# Substitutions in a minibinder against coenzyme PQQ synthesis protein D

The target is coenzyme PQQ synthesis protein D from Alphaproteobacteria. Its binding site centres on an exposed β-strand edge, with hydrophobic side chains along the strand and charged residues on the adjoining loops and helix. All structures and binding effects described here are computed, and none is measured.

Target sequence: MSETAQAPGQGVGQGSGIVPRLPRGVRLKFDETRGQWLLLAPERLVKVDDIAVAILKRCDGVATIEAIVEDLAATFAADRAQIDADVRRLLNELAAKRMVDL

Starting binder, 84 residues: QKIYEAEPDPDDPNVSRFPLKGFEKNVPNRVRVRDKNGNIHEFIVIVEKDGDDYKVSIRDVDDKDPDDYVEITSKSGYFYIELL

Modelled complex:
Amino acid sequence: MSETAQAPGQGVGQGSGIVPRLPRGVRLKFDETRGQWLLLAPERLVKVDDIAVAILKRCDGVATIEAIVEDLAATFAADRAQIDADVRRLLNELAAKRMVDL
Amino acid sequence: QKIYEAEPDPDDPNVSRFPLKGFEKNVPNRVRVRDKNGNIHEFIVIVEKDGDDYKVSIRDVDDKDPDDYVEITSKSGYFYIELL
Repeated sequence: MSETAQAPGQGVGQGSGIVPRLPRGVRLKFDETRGQWLLLAPERLVKVDDIAVAILKRCDGVATIEAIVEDLAATFAADRAQIDADVRRLLNELAAKRMVDL
Repeated sequence: QKIYEAEPDPDDPNVSRFPLKGFEKNVPNRVRVRDKNGNIHEFIVIVEKDGDDYKVSIRDVDDKDPDDYVEITSKSGYFYIELL
């Protein structure tokens, strides 16, 4: 019996870290005229700062939060624990508003 | 040119909400949003009624190209701005 269980459609996750992504209808857009980034969603415009952009650009549905944190800490030469806290805070806030899928 | 002050969204006081019914349509309107530090951010908004929906075109007041608007559609009669 191979339990089979097999994997109820789970190959993904593999049981490891969360892989964030932007849901359908949500996108980053660069406002070329102002040189700033916007996060656009139905009926909603969110003006985002550079740190939020760096995080959201890595929310590609492939990288785990841990991988995103390591990449950002290396890229900005910044304290990993602080980056981890900032990433999780932003993503949880946006997920509560359905602007990020976790 | 009318200036519209944001009201806080009752479900999230950090989100600014604008009821679209009160906007003058098809002309530029100025809207104000206050960030967490008390600073004012202003946008120019053109509201067009599109059947039962609204089309909202938005740009920053400081935009060098006054024709460079971002467009969204509102089915609820509101649009929302959040400053992170």

In the starting model, binder residues Y80, E82 and L84 pair backbone to backbone with target E43, L45 and K47. Binder I58 and V70 rest against target L45 and L40, respectively.

(1) The first mutant is E82Q. Binder E82, in the pairing strand, lies against target V46 and forms a salt bridge with K97. The substitution is predicted to leave the binder better able to bind, and it becomes the running best. Q82 keeps the backbone pairing and V46 contact but exchanges the salt bridge for a hydrogen bond to target E93. A neutral amide probably suits a position so near that acid, although binder D12 now also lies close to E93.

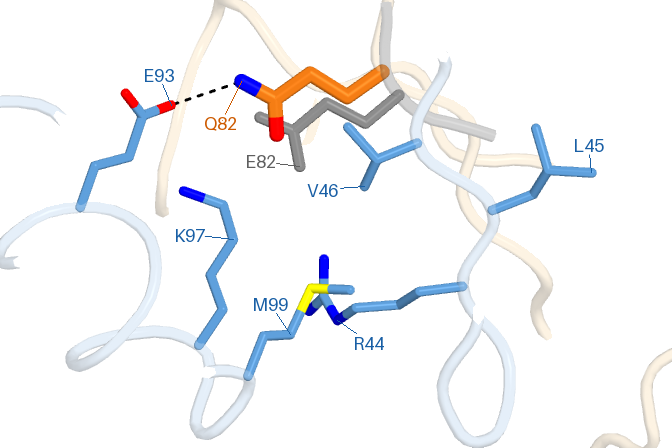
E82Q near target V46, E93 and K97, with the old side chain gray, the new one orange and target residues blue. Dashes in these pictures mark polar contacts in a single prediction; the discussion ignores those that don't recur across predictions.

(2) L84Y changes the binder's terminal leucine, which touches target V46 and V48 and pairs with the K47 backbone. It tends to worsen predicted binding. The mutant cannot be placed reliably on the target, perhaps because tyrosine is too large or polar for this hydrophobic patch.

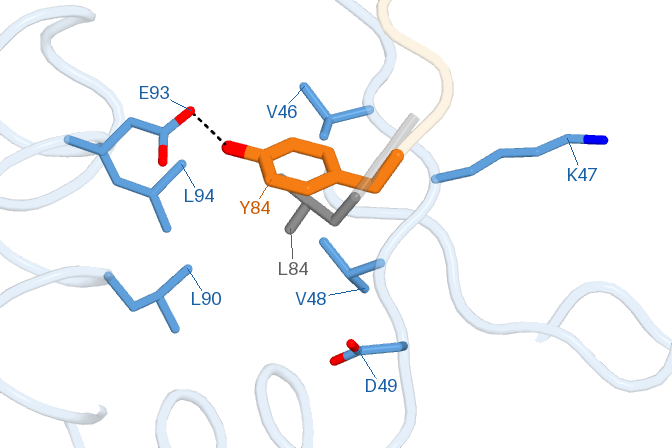
L84Y beside target V46, V48, L90 and L94.

(3) T73Y alters a binder strand residue that shares a backbone hydrogen bond with target E43. The computed verdict is much weaker binding. No dependable bound arrangement emerges, and one possibility is that the bulky ring disturbs the strand's approach to the target loop.

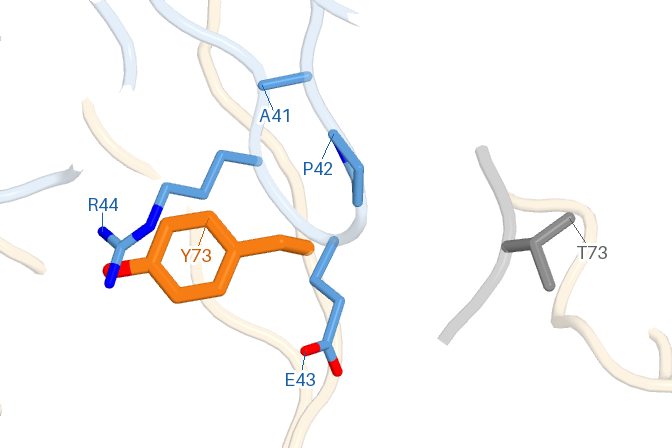
T73Y overlaid on the earlier design's pose, near target P42, E43 and R44.

(4) Y80G removes a binder side chain that lies against target E43 and R44, at a position whose backbone pairs with E43 and L45. This mutant is expected to bind less tightly than the running best. Its position on the target is uncertain. Glycine offers no side-chain packing and probably makes the pairing strand more flexible.

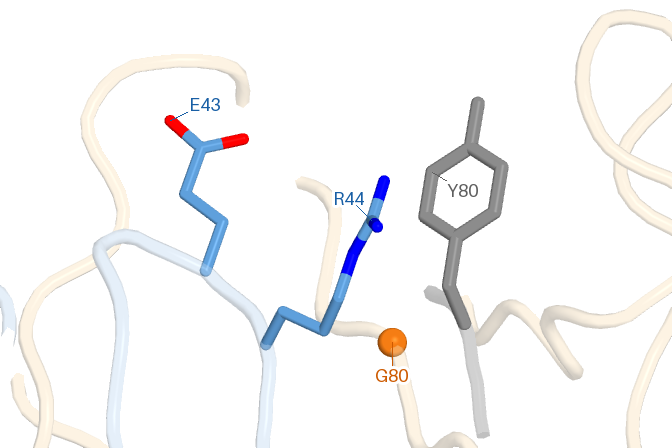
Y80G with target E43 and R44.

(5) R59E reverses the charge of a binder strand residue that has no persistent target contact. The modelled complex appears far less stable than the running best, and no trustworthy pose is found. Direct contacts do not explain the loss, which may involve the binder's own fold or charge balance.

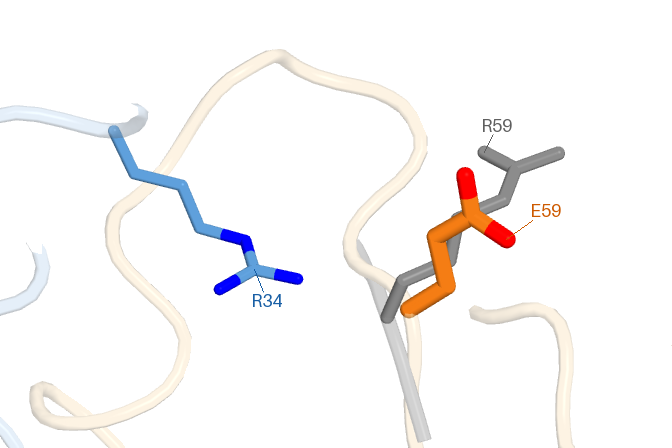
R59E superimposed on the earlier design's pose, with target R34.

(6) Q82D replaces the binder glutamine that touches target V46 and hydrogen-bonds to E93. The mutant is predicted to be less able to bind. D82 restores a salt bridge to target K97, but binder D12 loses its own bridge to that lysine, and binder L84 loses its backbone bond to target K47. Both acids fare worse than glutamine here, consistent with a cost for negative charge near target E93.

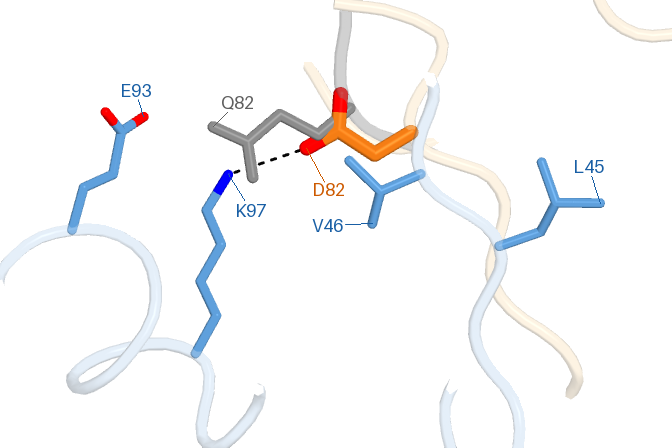
Q82D among target L45, V46, E93 and K97.

(7) R59V puts a small, strand-favoring side chain in place of binder R59, which makes no lasting contact with the target. Predicted binding worsens sharply, and the model again fails to settle on a complex. Since both an acidic and a hydrophobic replacement are costly, the arginine may contribute indirectly, through its charge or its interactions within the binder.

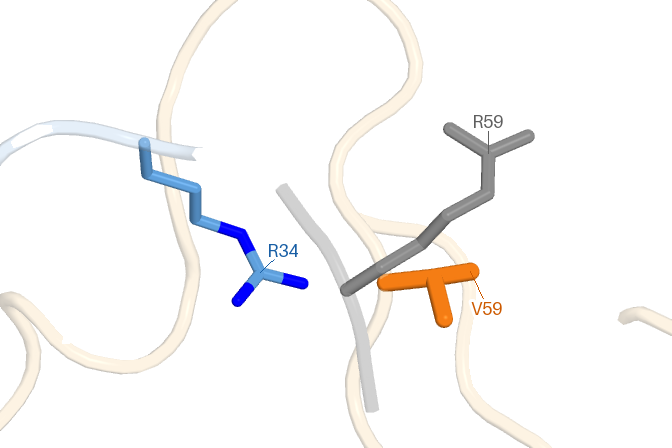
R59V laid onto the earlier design's pose, with target R34.

(8) S76R changes a binder loop serine that hydrogen-bonds to target E43 through both backbone and side chain. By computation, binding is worsened. No reliable pose supports a salt bridge to E43, despite the complementary charge. The small serine may fit a geometry that a long arginine cannot reproduce.

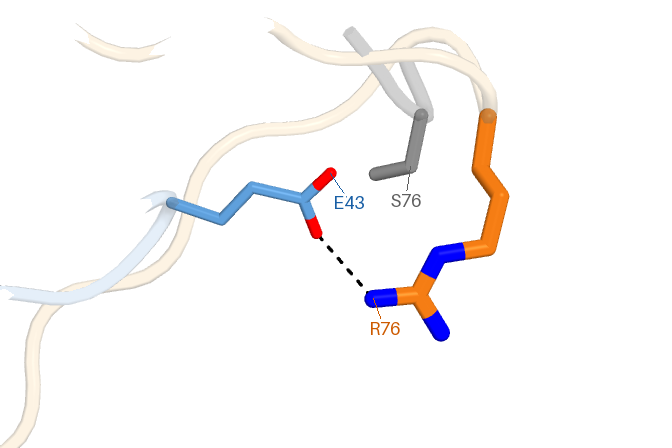
S76R next to target E43.

(9) Y80K replaces the binder ring resting on target E43 and R44 with a flexible, positive side chain. The mutant is modelled as binding less tightly than the running best. K80 retains the backbone pairing and touches R44, but places like charges together. Binder T73 and S74 also lose their hydrogen bonds to target E43, and new contacts elsewhere apparently do not compensate.

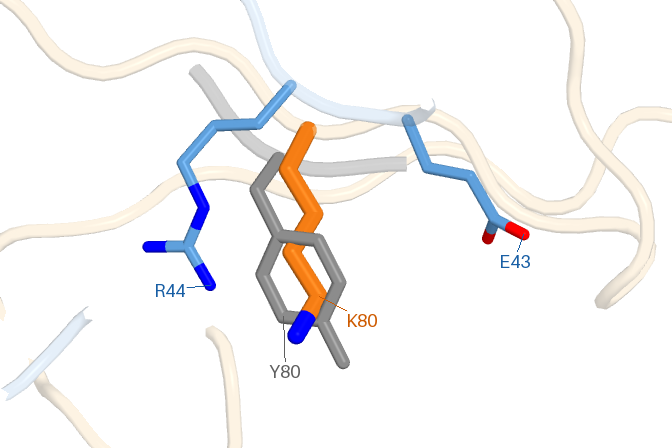
Y80K alongside target E43 and R44.

(10) L84F enlarges the binder leucine that contacts target V46 and V48. The predicted complex appears less stable than the running best. F84 keeps V46 and the K47 backbone bond and reaches target helix residues L90, E93 and L94, but leaves V48. Together with L84Y, this suggests that leucine's shape matters more than a ring's added reach.

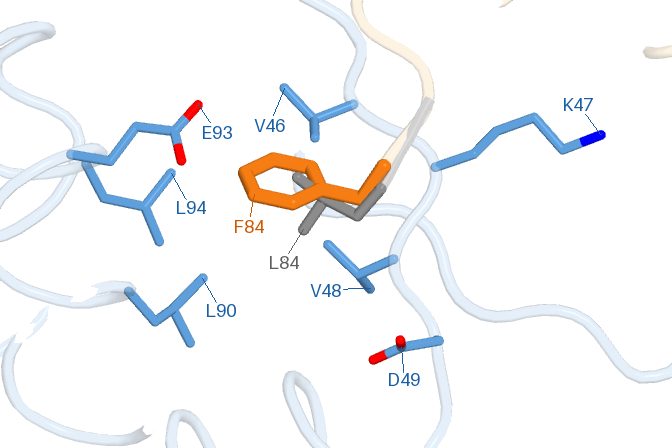
L84F with target V46, V48, L90, E93 and L94.

(11) D68N neutralizes a binder loop aspartate lying close to target D31. The substitution is expected to leave the binder better able to bind, and E82Q+D68N becomes the running best. N68 has no consistent target contact in this model, and binder S74 stops packing against target E43. Relief of repulsion between the two acids is the likely benefit.

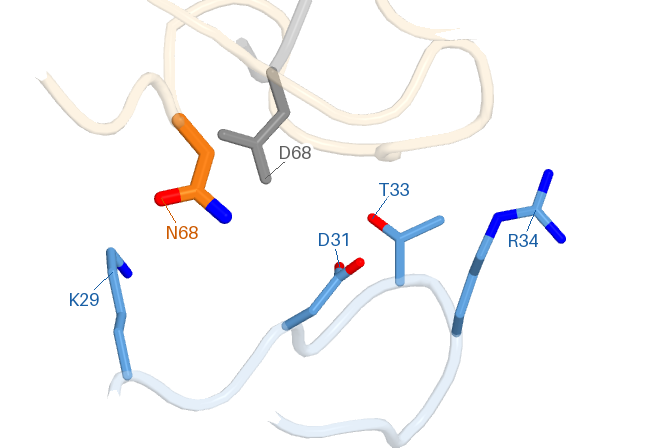
D68N near target K29, D31, T33 and R34.

(12) S74N lengthens a binder strand serine that hydrogen-bonds to target E43. It tends to weaken modelled binding. N74 touches E43 without the hydrogen bond, while binder I72 and Y80 lose their packing against that residue and I72 also leaves target R44. The larger side chain seems to unsettle the fit around this loop.

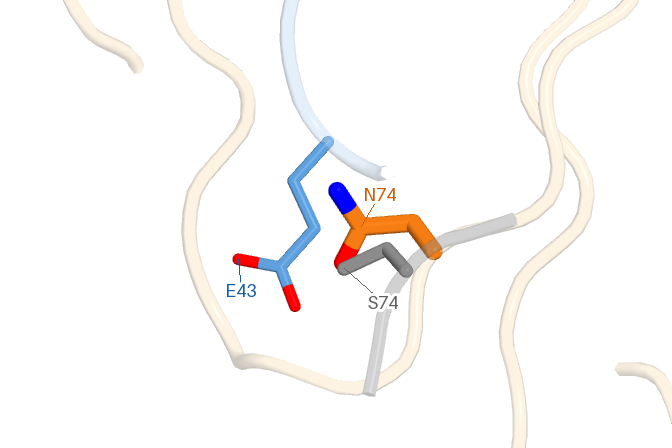
S74N beside target E43.

(13) L84F is now made on E82Q+D68N, where the binder leucine still sits against target V46 and V48. The predicted result is a large loss of binding. The ring again trades V48 for the target helix, and binder D12 additionally loses its packing against target K97. This supports the inference that an aromatic side chain fits poorly here.

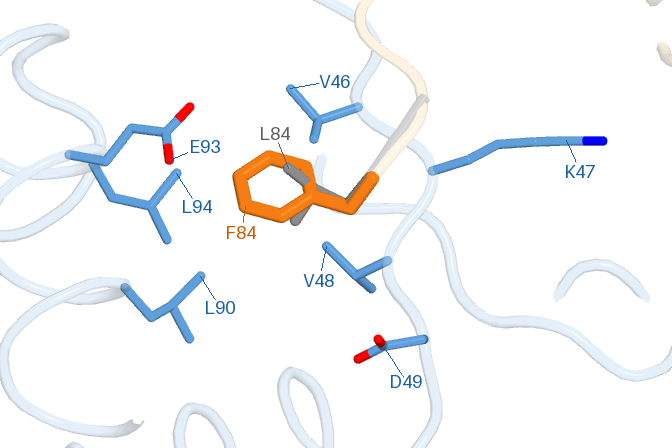
L84F among target V46, V48, L90, E93 and L94.

(14) I81Q makes a residue in the binder's pairing strand polar, replacing an isoleucine that only grazes target L45. The mutant is predicted to bind far less tightly than the running best and has no well-defined placement. So slight a contact does not account for this, but I81 may anchor the strand to the binder's hydrophobic core.

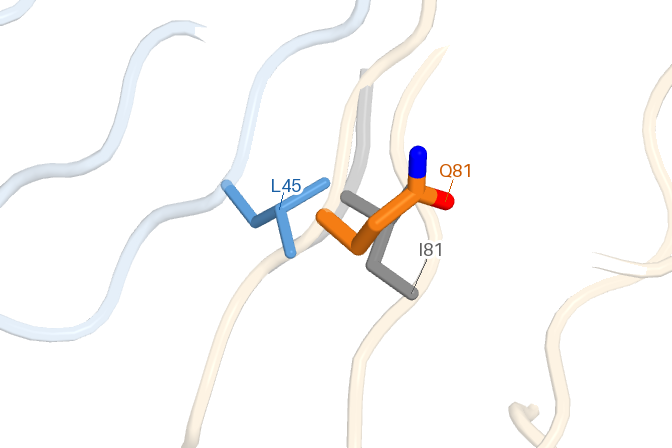
I81Q near target L45.

(15) Y80N substitutes a short amide for the binder tyrosine lying against target E43 and R44. The computed complex appears less stable than the running best. N80 preserves the strand pairing and R44 contact and hydrogen-bonds to the E43 backbone, but no longer packs against E43, and binder S74 loses its bond to that residue. All three replacements of Y80 point to the value of its broad ring.

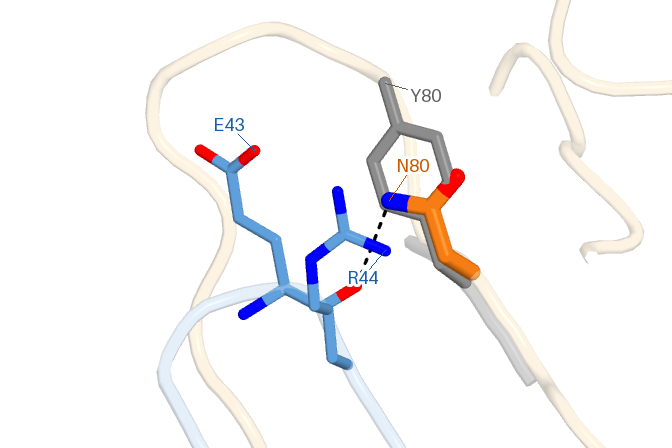
Y80N with target E43 and R44.

(16) I72K introduces a charge at a binder strand position that contacts target E43 and R44. The binder is predicted to be much less able to bind. K72 lies instead against target L40, A41 and P42, near the positive R27, and binder T73 loses its backbone bond to target E43. Repulsion and the lost bond plausibly both contribute.

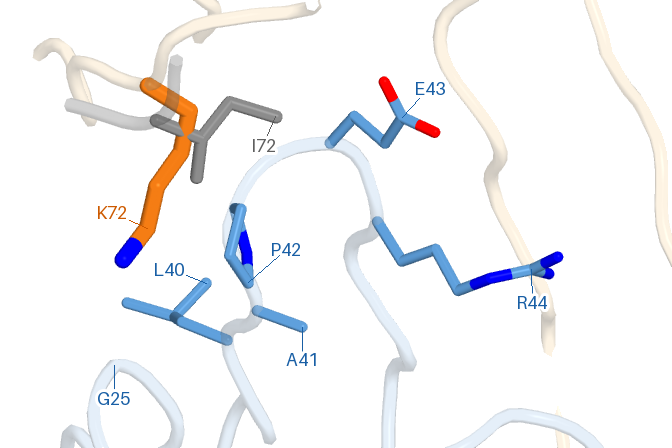
I72K beside target L40, A41, P42, E43 and R44.

(17) D60E adds a methylene to a binder strand aspartate that touches target R34 and forms salt bridges with R34 and K47. Predicted binding improves greatly, making E82Q+D68N+D60E the running best. E60 keeps both bridges, packs against K47 and hydrogen-bonds to target Q36. Binder D63 and S74 also gain packing against target R34 and E43, respectively. The longer acid probably reaches this basic patch more comfortably.

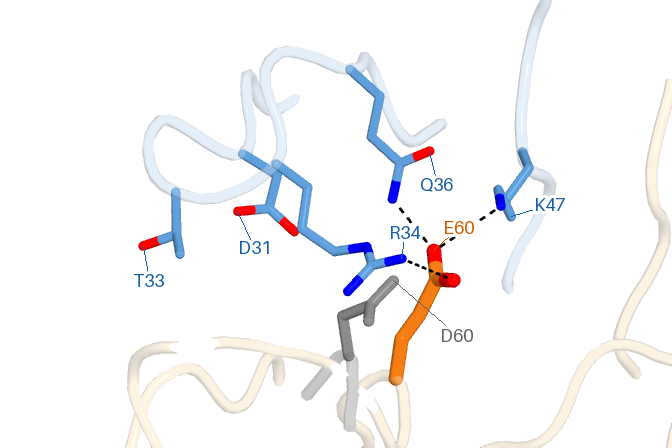
D60E with target R34, Q36 and K47.

(18) T73S removes a methyl group from binder T73, whose backbone bonds to that of target E43. Computed binding holds about steady, and the running best keeps threonine. S73 makes the same backbone bond, so the methyl seems dispensable at a position that accepts either small residue but not tyrosine.

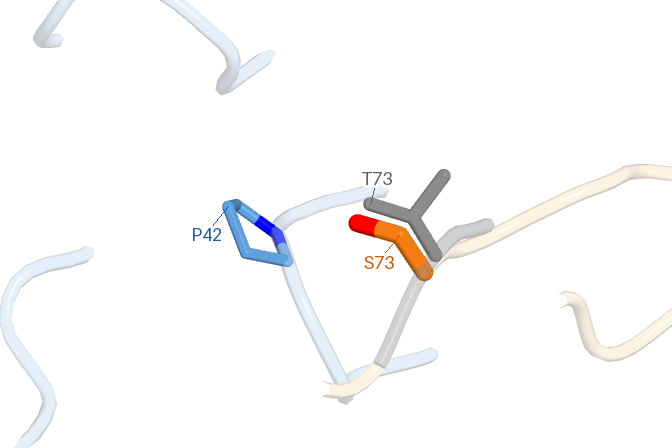
T73S near target P42.

(19) H41Y enlarges a binder strand histidine that only brushes target K47. The mutant is expected to bind less tightly than the running best. Y41 makes equally marginal contact, so the interface offers no clear explanation.

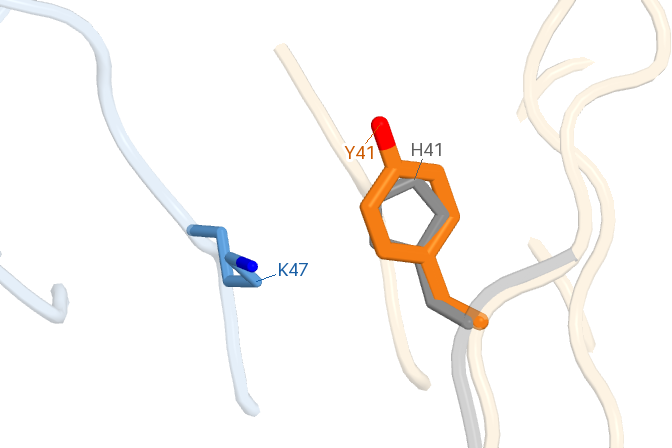
H41Y next to target K47.

The best design overall is E82Q+D68N+D60E. It has a confidently modelled interface and is predicted to bind far better than the starting binder.

Final sequence: QKIYEAEPDPDDPNVSRFPLKGFEKNVPNRVRVRDKNGNIHEFIVIVEKDGDDYKVSIREVDDKDPDNYVEITSKSGYFYIQLL

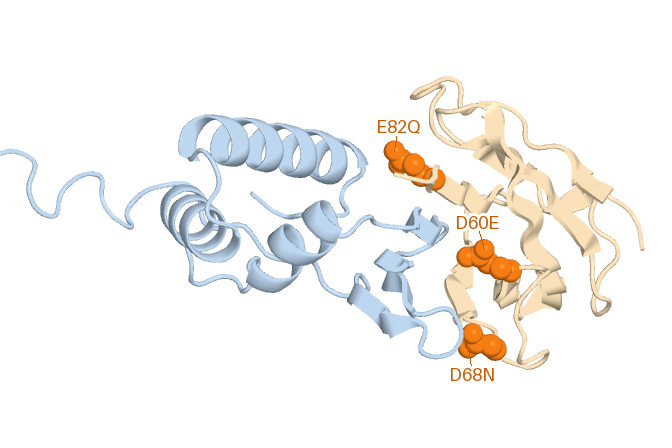
The final complex, with the target pale blue, the binder pale orange and the substituted side chains E60, N68 and Q82 as orange spheres.

The predictions favor a binder that pairs with the backbone of target E43, L45 and K47 through positions 80, 82 and 84. Among the side chains tried, these positions prefer tyrosine against target E43 and R44, neutral glutamine near target E93, and leucine against target V46 and V48. Around the target's E43 loop, they favor hydrophobic I72 and small hydroxyl-bearing residues at binder positions 73, 74 and 76. Charge is best matched locally, with glutamate at binder position 60 reaching target R34, Q36 and K47, and a neutral amide at binder position 68 beside target D31.

The predictions disfavor lysine at binder positions 72 and 80, near target arginines, along with acids at 68 and 82 and aromatic rings at 73 and 84. They also favor retaining binder H41, R59 and I81, whose replacement is costly in the models even though they have little or no contact with the target.